Side-chain swaps in a minibinder against RelE

The surface covered by this binder had two main parts: an exposed beta-strand edge flanked by hydrophobic side chains, and a neighbouring helix rich in lysine and arginine. A few acidic residues lay at the rim. The target was RelE, a bacterial mRNA interferase that cleaves messages on the ribosome.

Target sequence: MHGLAFLPEALAEWNALDKGVRSQFRKALEKRLKSPVVESARLRGDLRECFKIKLQSSGHRLVYTIENDQLVVIVVAIGKRDNLAVYKASTKRLS

Starting binder, 87 residues: SMEELLEKAIPRLKELKEKNMNEVLSVSLQWFEYPDDGILYLDIIFIVRSKRKGKKRFIYFLIPIPGKNYEEVEENLREYLKEILAQ

Structure prediction before any mutation:
């Protein structure tokens, strides 16, 4: 099972989440940490090493990447679905 | 005591995380309560300066210790720390 880590900006976003949304992401992340490569969730282009988790009920999205040599999932960005903001933030934080 | 166990375990946890040119800067504990789900988490958070591909950056590792109540979380934390110390 992979470990869990956050970029500093992503941890700030995590701590700012409503408790219900954060609880939903905890459950989704627990599942992903067992098998983090989910091809249907893979992003495209510059973010092709990243994957997403979507929460249908709240419209939140979480972007993560995988450090396979250390078996760690790194959360890159968290945000509401709107205008590709979470994906633009992810590109900037990974550059 | 939990505090004594933590004091013994923290250097070992730092040693385990400091492989591959990582440097542990701090360790902190944070509680999260989700009463609607009937679960608590105690998150152990490591601030790590990581060097990867020649670039240094800060990364926050998170180890969640869950439980149905504070007593169960404390017991689970104790078991985790004992396992770390036995390695």
């Amino acid at each position: 099972m992979h470990g869990l880590a956050f970029l500093p900006e992503a941890l700030a976003e995590w701590n700012a989440l409503d408790k219900g949304v954060r609880s939903q992401f905890r459950k989704a992340l627990e599942k992903r940490l067992k098998s983090p490569v989910v091809e249907s969730a893979r992003l495209r282009g510059d973010l092709r090493e990243c994957f997403k988790i979507k929460l249908q009920s709240s419209g939140h999205r979480l972007v993560y990447t995988i450090e396979n040599d250390q078996l760690v999932v790194i959360v890159v960005a968290i945000g509401k679905r709107d205008n590709l903001a979470v994906y633009k933030a992810s590109t900037k934080r990974l550059s | 005591s939990m505090e004594e166990l933590l004091e013994k375990a923290i250097p070992r946890l730092k040693e385990l995380k400091e492989k591959n040119m990582n440097e542990v800067l701090s360790v902190s504990l944070q509680w999260f309560e989700y009463p609607d789900d009937g679960i608590l988490y105690l998150d152990i958070i490591f601030i790590v300066r990581s060097k990867r591909k020649g670039k240094k950056r800060f990364i926050y590792f998170l180890i969640p210790i869950p439980g149905k109540n504070y007593e169960e979380v404390e017991e689970n934390l104790r078991e985790y720390l004992k396992e770390i110390l036995a390695q």

All structures and binding outcomes here were computed, and none was measured.

In the starting model, the binder's third strand paired with the target's strand edge, with backbone hydrogen bonds from binder Tyr60 and Leu62 to target Phe6 and Leu4, respectively. Binder Tyr34, Tyr41 and Asp43 gathered around Arg26 on the target helix. Each candidate was made from the current lead, initially this starting design, and compared with it. All swaps were in the binder.

1. With Asp43 to Gln and Phe58 to Gly installed, the candidate was predicted to be a far inferior binder. Asp43, on the second strand, had formed a salt bridge with target Arg26, while Phe58, in a loop, had grazed target Leu7 and Pro8. The candidate could not be placed reliably on the target, so its contacts were unknown. Losing the negative charge and loosening the loop with glycine were both plausible costs, but they could not be separated.

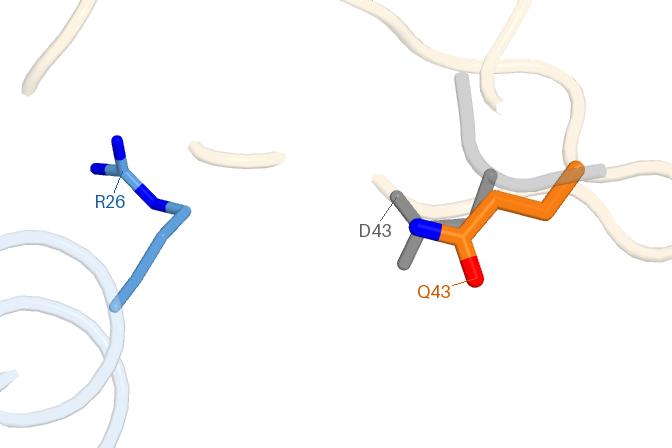
Asp43 to Gln, with the old side chain in gray, the new one in orange and target Arg26 in blue. These views use one predicted model apiece and draw its polar contacts as dashes; the description keeps to bonds found in a majority of the models.

2. Predicted binding after Tyr41 to Gln and Tyr60 to Trp was much weaker. Tyr41 had rested against target Arg26 and hydrogen-bonded to target Glu30, whereas glutamine offered only a hydrogen bond to Arg26. Binder Tyr34 lost its hydrogen bond to that arginine and its contact with target Lys19, and binder Asp43 lost its salt bridge. Trp60 kept the tyrosine's contacts, so the disturbance around Arg26 seemed the likelier cause, though neither swap was tested alone.

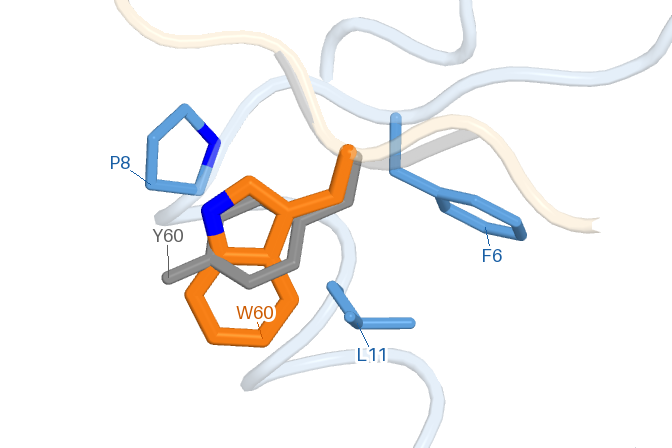
Tyr60 to Trp beside target Phe6, Pro8 and Leu11.

3. When Phe32 to Ile, Ile39 to His and Arg52 to Lys were applied, modelled binding weakened sharply. Phe32, on the first strand, had leaned on target Arg22, which isoleucine scarcely reached. Lys52 preserved the loop's salt bridges to target Glu67 and Asp69 but lost arginine's close fit against Glu67. Position 39 had no steady target contact before or after, so any cost from histidine probably arose within the binder's fold.

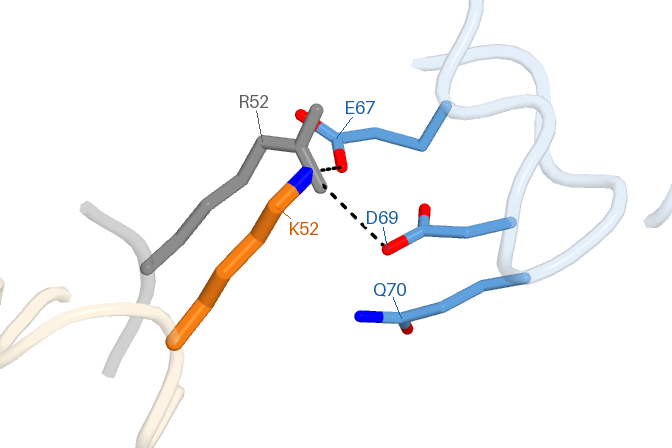
Arg52 to Lys with target Glu67, Asp69 and Gln70.

4. The swap of Glu33 to Tyr improved predicted affinity, and this candidate became the current lead. Both side chains only brushed target Lys19 from the first strand, and binder Arg52 lost its snug contact with target Glu67, so the contacts did not explain the gain. One possibility was that tyrosine, which suits beta strands better than glutamate, steadied the sheet.

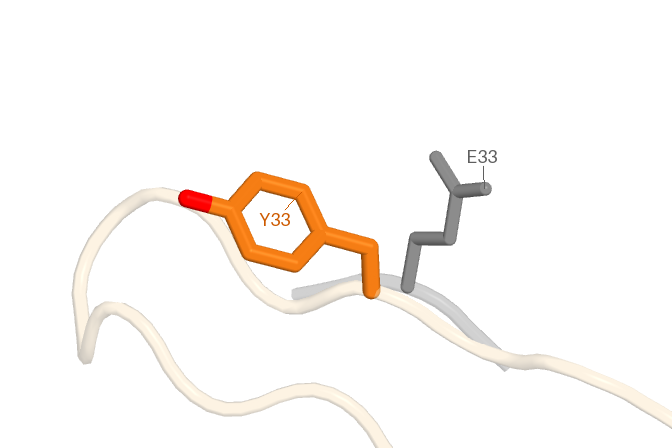
Glu33 to Tyr, with no target residue near enough to be drawn.

5. With Ile59 to Gln and Leu62 to Val in place, the model gave a far poorer binder. Both sat on the third strand. Position 59 remained in only glancing contact, and Val62 kept the backbone bond to target Leu4 and the contact with target Phe6. Farther away, binder Arg52 and Arg57 lost salt bridges to target Glu67, and binder Asn20 drew away from target Gln70. Reducing this strand's hydrophobic bulk may have shifted how the whole binder sat.

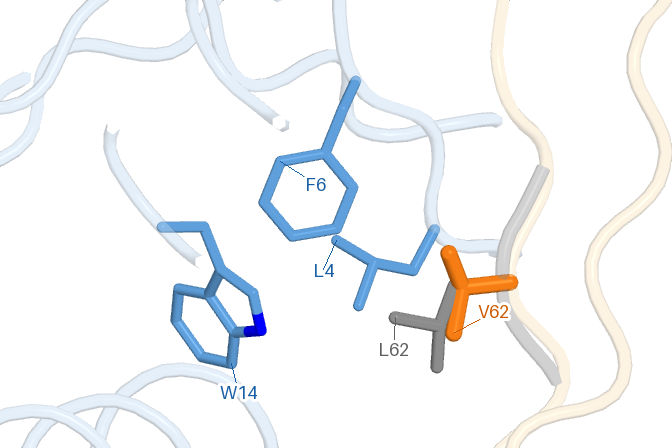
Leu62 to Val near target Leu4, Phe6 and Trp14.

6. Computed binding after Asp37 to Ala, Tyr41 to Gln and Tyr60 to Ile was far weaker. In the current lead, Asp37 reached from a loop to hydrogen-bond with target Ser23 and pair with target Lys27. Tyr41 lay against target Arg26, and Tyr60 covered target Pro8 and Leu11. No dependable bound arrangement emerged for the candidate, and with both parts of the interface altered, no single swap could be blamed.

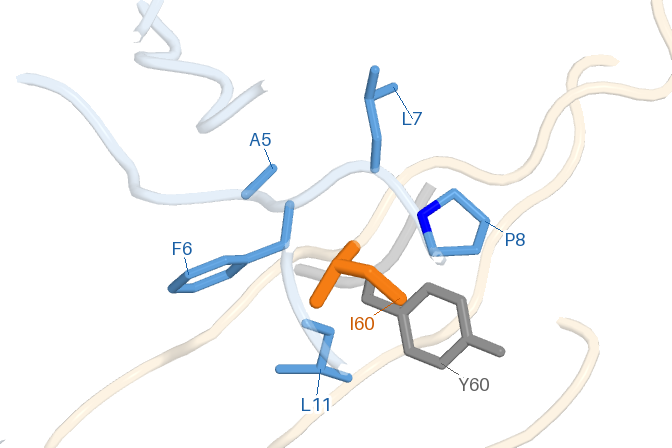
Tyr60 to Ile, overlaid on the earlier design's pose, with target Ala5, Phe6, Leu7, Pro8 and Leu11.

7. When Tyr60 to Leu was applied alone, the predicted hold on the target weakened greatly. Leucine retained the backbone bond to target Phe6 and still met target Pro8 and Leu11, so the contacts offered no explanation. Its shape, or its weaker preference for a strand than tyrosine's, may have mattered where the two sheets joined.

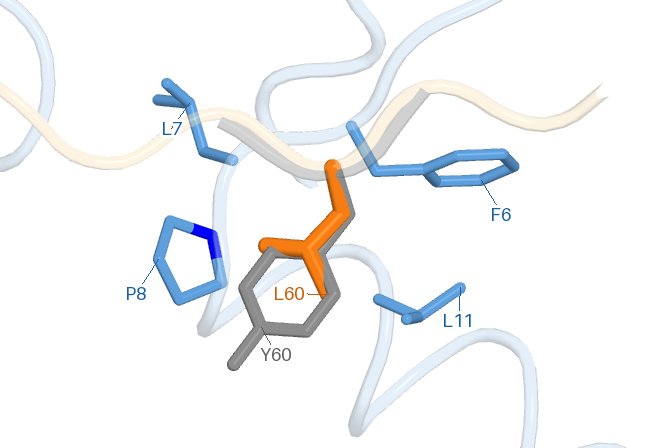
Tyr60 to Leu alongside target Phe6, Leu7, Pro8 and Leu11.

8. The swap of Pro64 to Gly left predicted affinity about level with the current lead, and it was not kept. Proline, on the third strand, had only skimmed target Arg26, and glycine made no lasting contact. Neither that light touch nor the ring's rigidity appeared to contribute much.

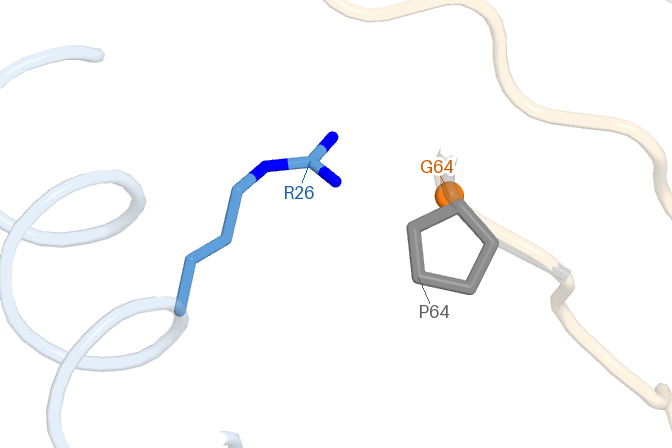
Pro64 to Gly near target Arg26.

9. With Tyr60 to Val installed, the candidate was a superior binder by prediction and became the current lead, carrying Tyr33 along. Valine kept the backbone bond to target Phe6 and the contact with target Leu11 but gave up target Pro8. Elsewhere, binder Asn22 gained a hydrogen bond to target Gln70, and binder Asp37 settled against target Lys27. Valine branches at its beta carbon and strongly favors strands, which could explain why it fared so differently from leucine.

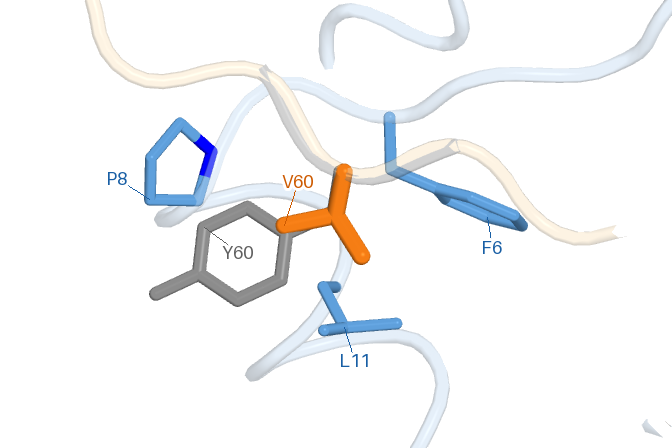
Tyr60 to Val facing target Phe6, Pro8 and Leu11.

10. Modelled binding after Phe32 to Val and Phe58 to Pro was stronger, and both swaps were carried forward. Like the rings they replaced, the new residues made only faint contact, Val32 with target Arg26 and Pro58 with target Pro8. However, binder Lys55 and Arg57 gained salt bridges to target Glu67 and Glu9, respectively, while binder Arg52 lost its bridge to Glu67 and its fit against target Gln70. Proline may have shaped the loop to present those charges, although its effect was not isolated.

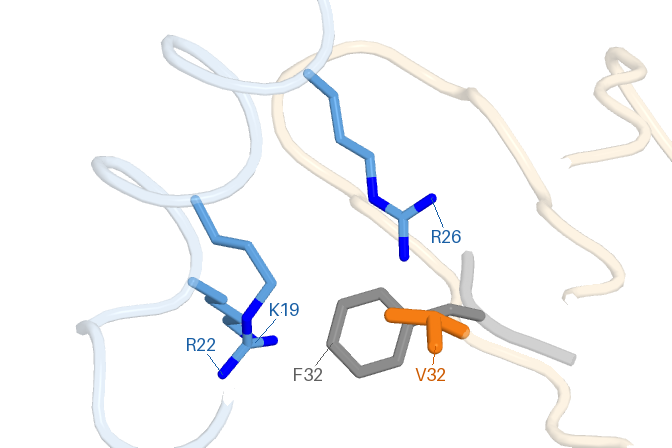
Phe32 to Val with target Lys19, Arg22 and Arg26.

11. When Val60 to Ile was applied, expected binding was essentially unchanged, so valine stayed. Isoleucine's extra carbon restored contact with target Pro8 while preserving the interactions with target Phe6 and Leu11. This fitted the idea that beta-branched residues suited the position, and suggested that reaching Pro8 added little in itself.

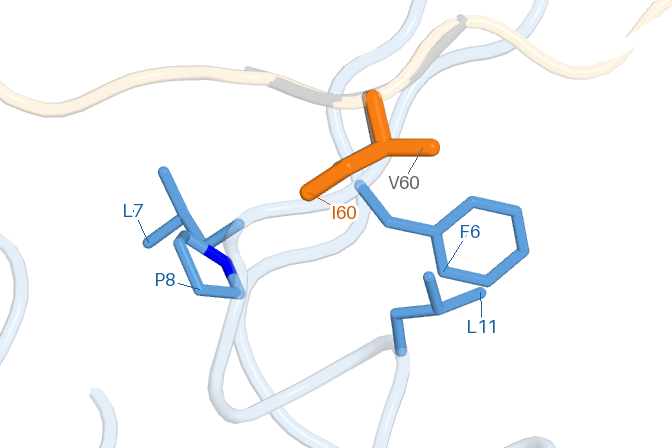
Val60 to Ile beside target Phe6, Leu7, Pro8 and Leu11.

12. The swap of Leu62 to Ile diminished predicted affinity relative to the current lead. The backbone bond to target Leu4 and the contact with target Phe6 both survived, and binder Arg52 even regained contact with target Gln70. No lost interaction accounted for the decline. Leucine's shape perhaps fitted here more comfortably, and the branching accepted at position 60 did not transfer along the strand.

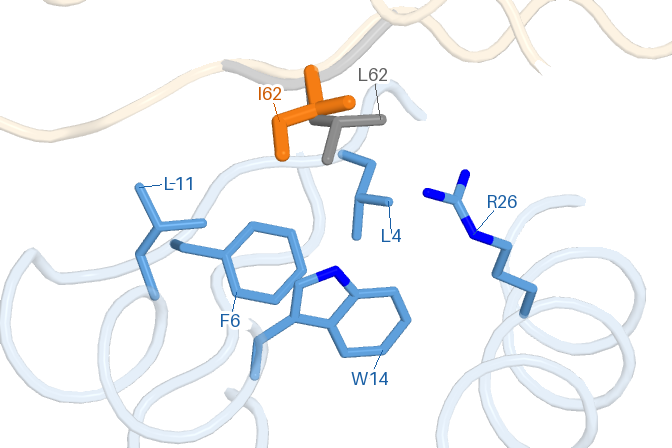
Leu62 to Ile among target Leu4, Phe6, Leu11, Trp14 and Arg26.

13. With Asn22 to Met, Asp37 to Glu and Leu62 to Phe installed, the prediction was for an inferior binder. Methionine gave up the hydrogen bond to target Gln70, while Glu37 reproduced aspartate's contacts. Phe62 kept the strand pairing and spread beyond target Phe6 onto Leu4 and Arg26. Binder Tyr33 gained a backbone hydrogen bond to target Lys19, but binder Lys55 lost its bridge to target Glu67. Either the lost polar interactions or crowding by the larger ring could have outweighed the additions.

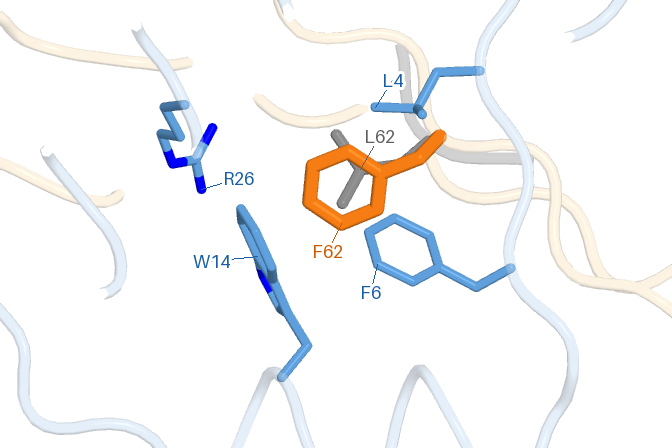
Leu62 to Phe with target Leu4, Phe6, Trp14 and Arg26.

14. Computed binding after Tyr34 to Glu was about the same, and tyrosine was retained. From the first strand, it had lain across target Lys19, Ser23 and Arg26 and hydrogen-bonded to the last. Glutamate still met Ser23 and Arg26 and formed salt bridges with target Arg22 and Arg26. On this basic helix, charge pairing apparently made up for the missing aromatic surface.

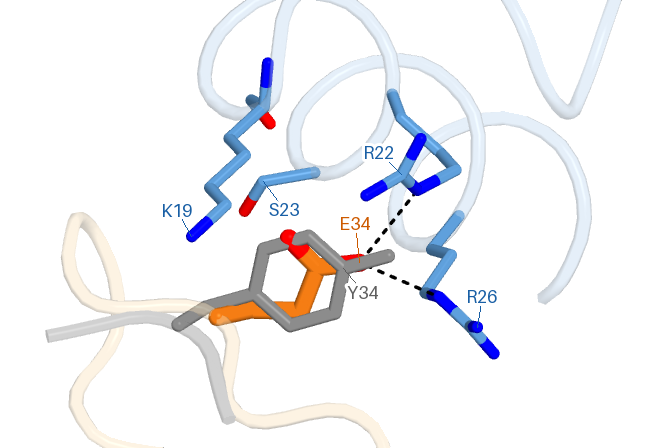
Tyr34 to Glu opposite target Lys19, Arg22, Ser23 and Arg26.

15. When Asn22 to Tyr, Ile47 to Lys and Val60 to Tyr were applied, predicted binding strengthened, and all three passed into the current lead. Tyr22 traded the hydrogen bond to target Gln70 for light contact with Gln70 and Val72. Lys47, on the second strand, made no steady target contact, like the isoleucine before it. Tyr60 reached target Pro8 again. Binder Ile59 closed onto target Ala5, and binder Arg52 took over from Asn20 in resting against Gln70. Since valine had earlier beaten tyrosine as a lone swap, the gain could be credited only to the combination.

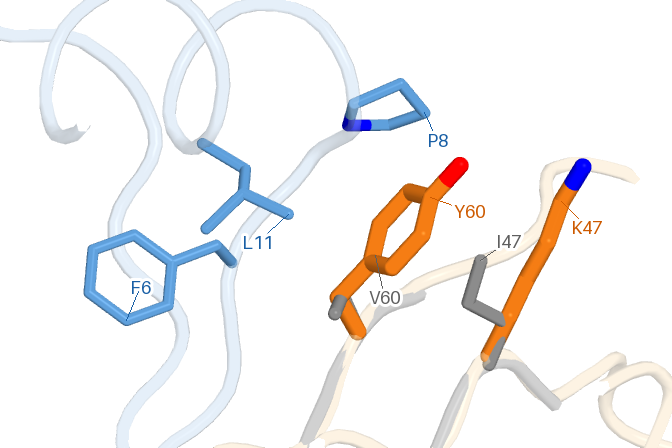
Val60 to Tyr and Ile47 to Lys, with target Phe6, Pro8 and Leu11.

16. The swap of Pro58 to Leu greatly diminished computed affinity. Proline had just touched target Pro8, and leucine was similarly loose against target Leu7 and Pro8. Around it, binder Lys55 and Arg57 lost their bridges to target Glu67 and Glu9, and binder Arg52 no longer lay against target Gln70. New contacts from binder Ile10 and Arg12 to the target's Gln70 to Val72 stretch did not compensate. This supported the inference that proline worked by holding the charged loop in position.

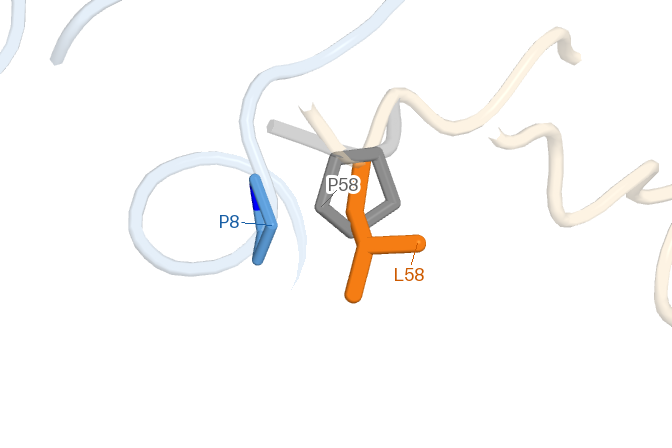
Pro58 to Leu next to target Pro8.

17. With Val32 to Ala installed, the candidate was modelled as a roughly equivalent binder, and the current lead stood. Valine had brushed target Lys19, Arg22 and Arg26, while alanine brushed only Arg26. By this stage, bulk at this position seemed to matter little.

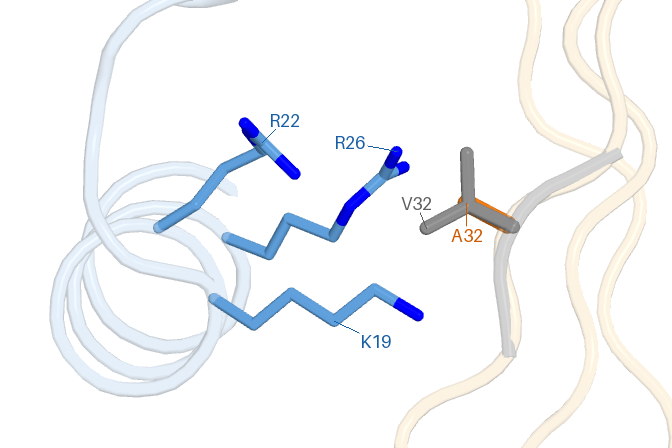
Val32 to Ala near target Lys19, Arg22 and Arg26.

18. Predicted binding after Asp37 to Glu was about the same, so aspartate remained. Both acids hydrogen-bonded to target Ser23 and formed a salt bridge with target Lys27, suggesting that the loop could absorb the extra length. That also made this swap a less likely cause of the decline in candidate 13.

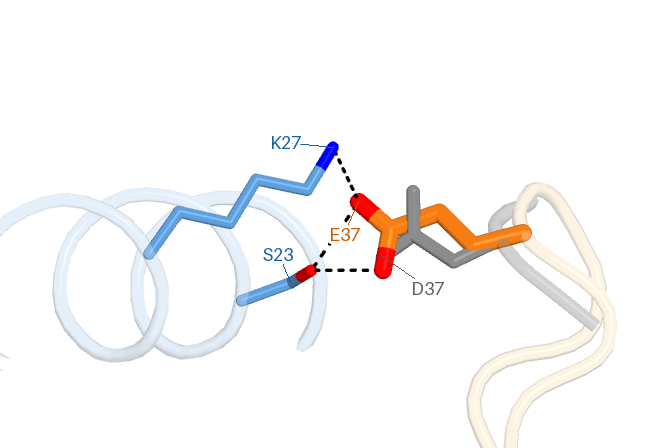
Asp37 to Glu with target Ser23 and Lys27.

The best design overall was candidate 15, which had a confidently modelled interface and was predicted to bind far better than the start. It carried Asn22 to Tyr, Phe32 to Val, Glu33 to Tyr, Ile47 to Lys and Phe58 to Pro, with position 60 back at its original tyrosine.

Final sequence: SMEELLEKAIPRLKELKEKNMYEVLSVSLQWVYYPDDGILYLDIIFKVRSKRKGKKRPIYFLIPIPGKNYEEVEENLREYLKEILAQ

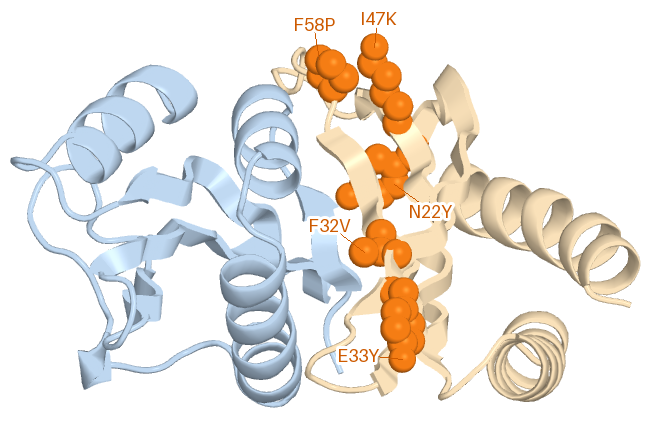
The whole final complex, with the target in pale blue, the binder in pale orange and the side chains that differ from the start as orange spheres.

Taken together, the predictions favored a binder strand that paired with target Leu4 and Phe6 and covered the adjacent hydrophobic surface using binder positions 59 to 62. Ile59 and Phe61 met target Ala5, with Phe61 also reaching target Val72. Leucine was the best residue tried at 62. Position 60 suited valine, isoleucine or tyrosine, depending on the surrounding sequence.

Against the basic helix, the predictions favored acids and tyrosines: binder Tyr41 and Asp43 at target Arg26, tyrosine or glutamate at binder position 34, and either acid at 37 for target Ser23 and Lys27. A small side chain sufficed at binder position 32. At the acidic rim, they favored binder Lys55 and Arg57 facing target Glu67 and Glu9, with proline at 58 in the same loop.

The swaps to avoid, by these predictions, were leucine at binder position 58 or 60 and isoleucine at 62. Replacing binder Tyr41 or Asp43 with glutamine also looked risky, although those swaps were only ever tried alongside others.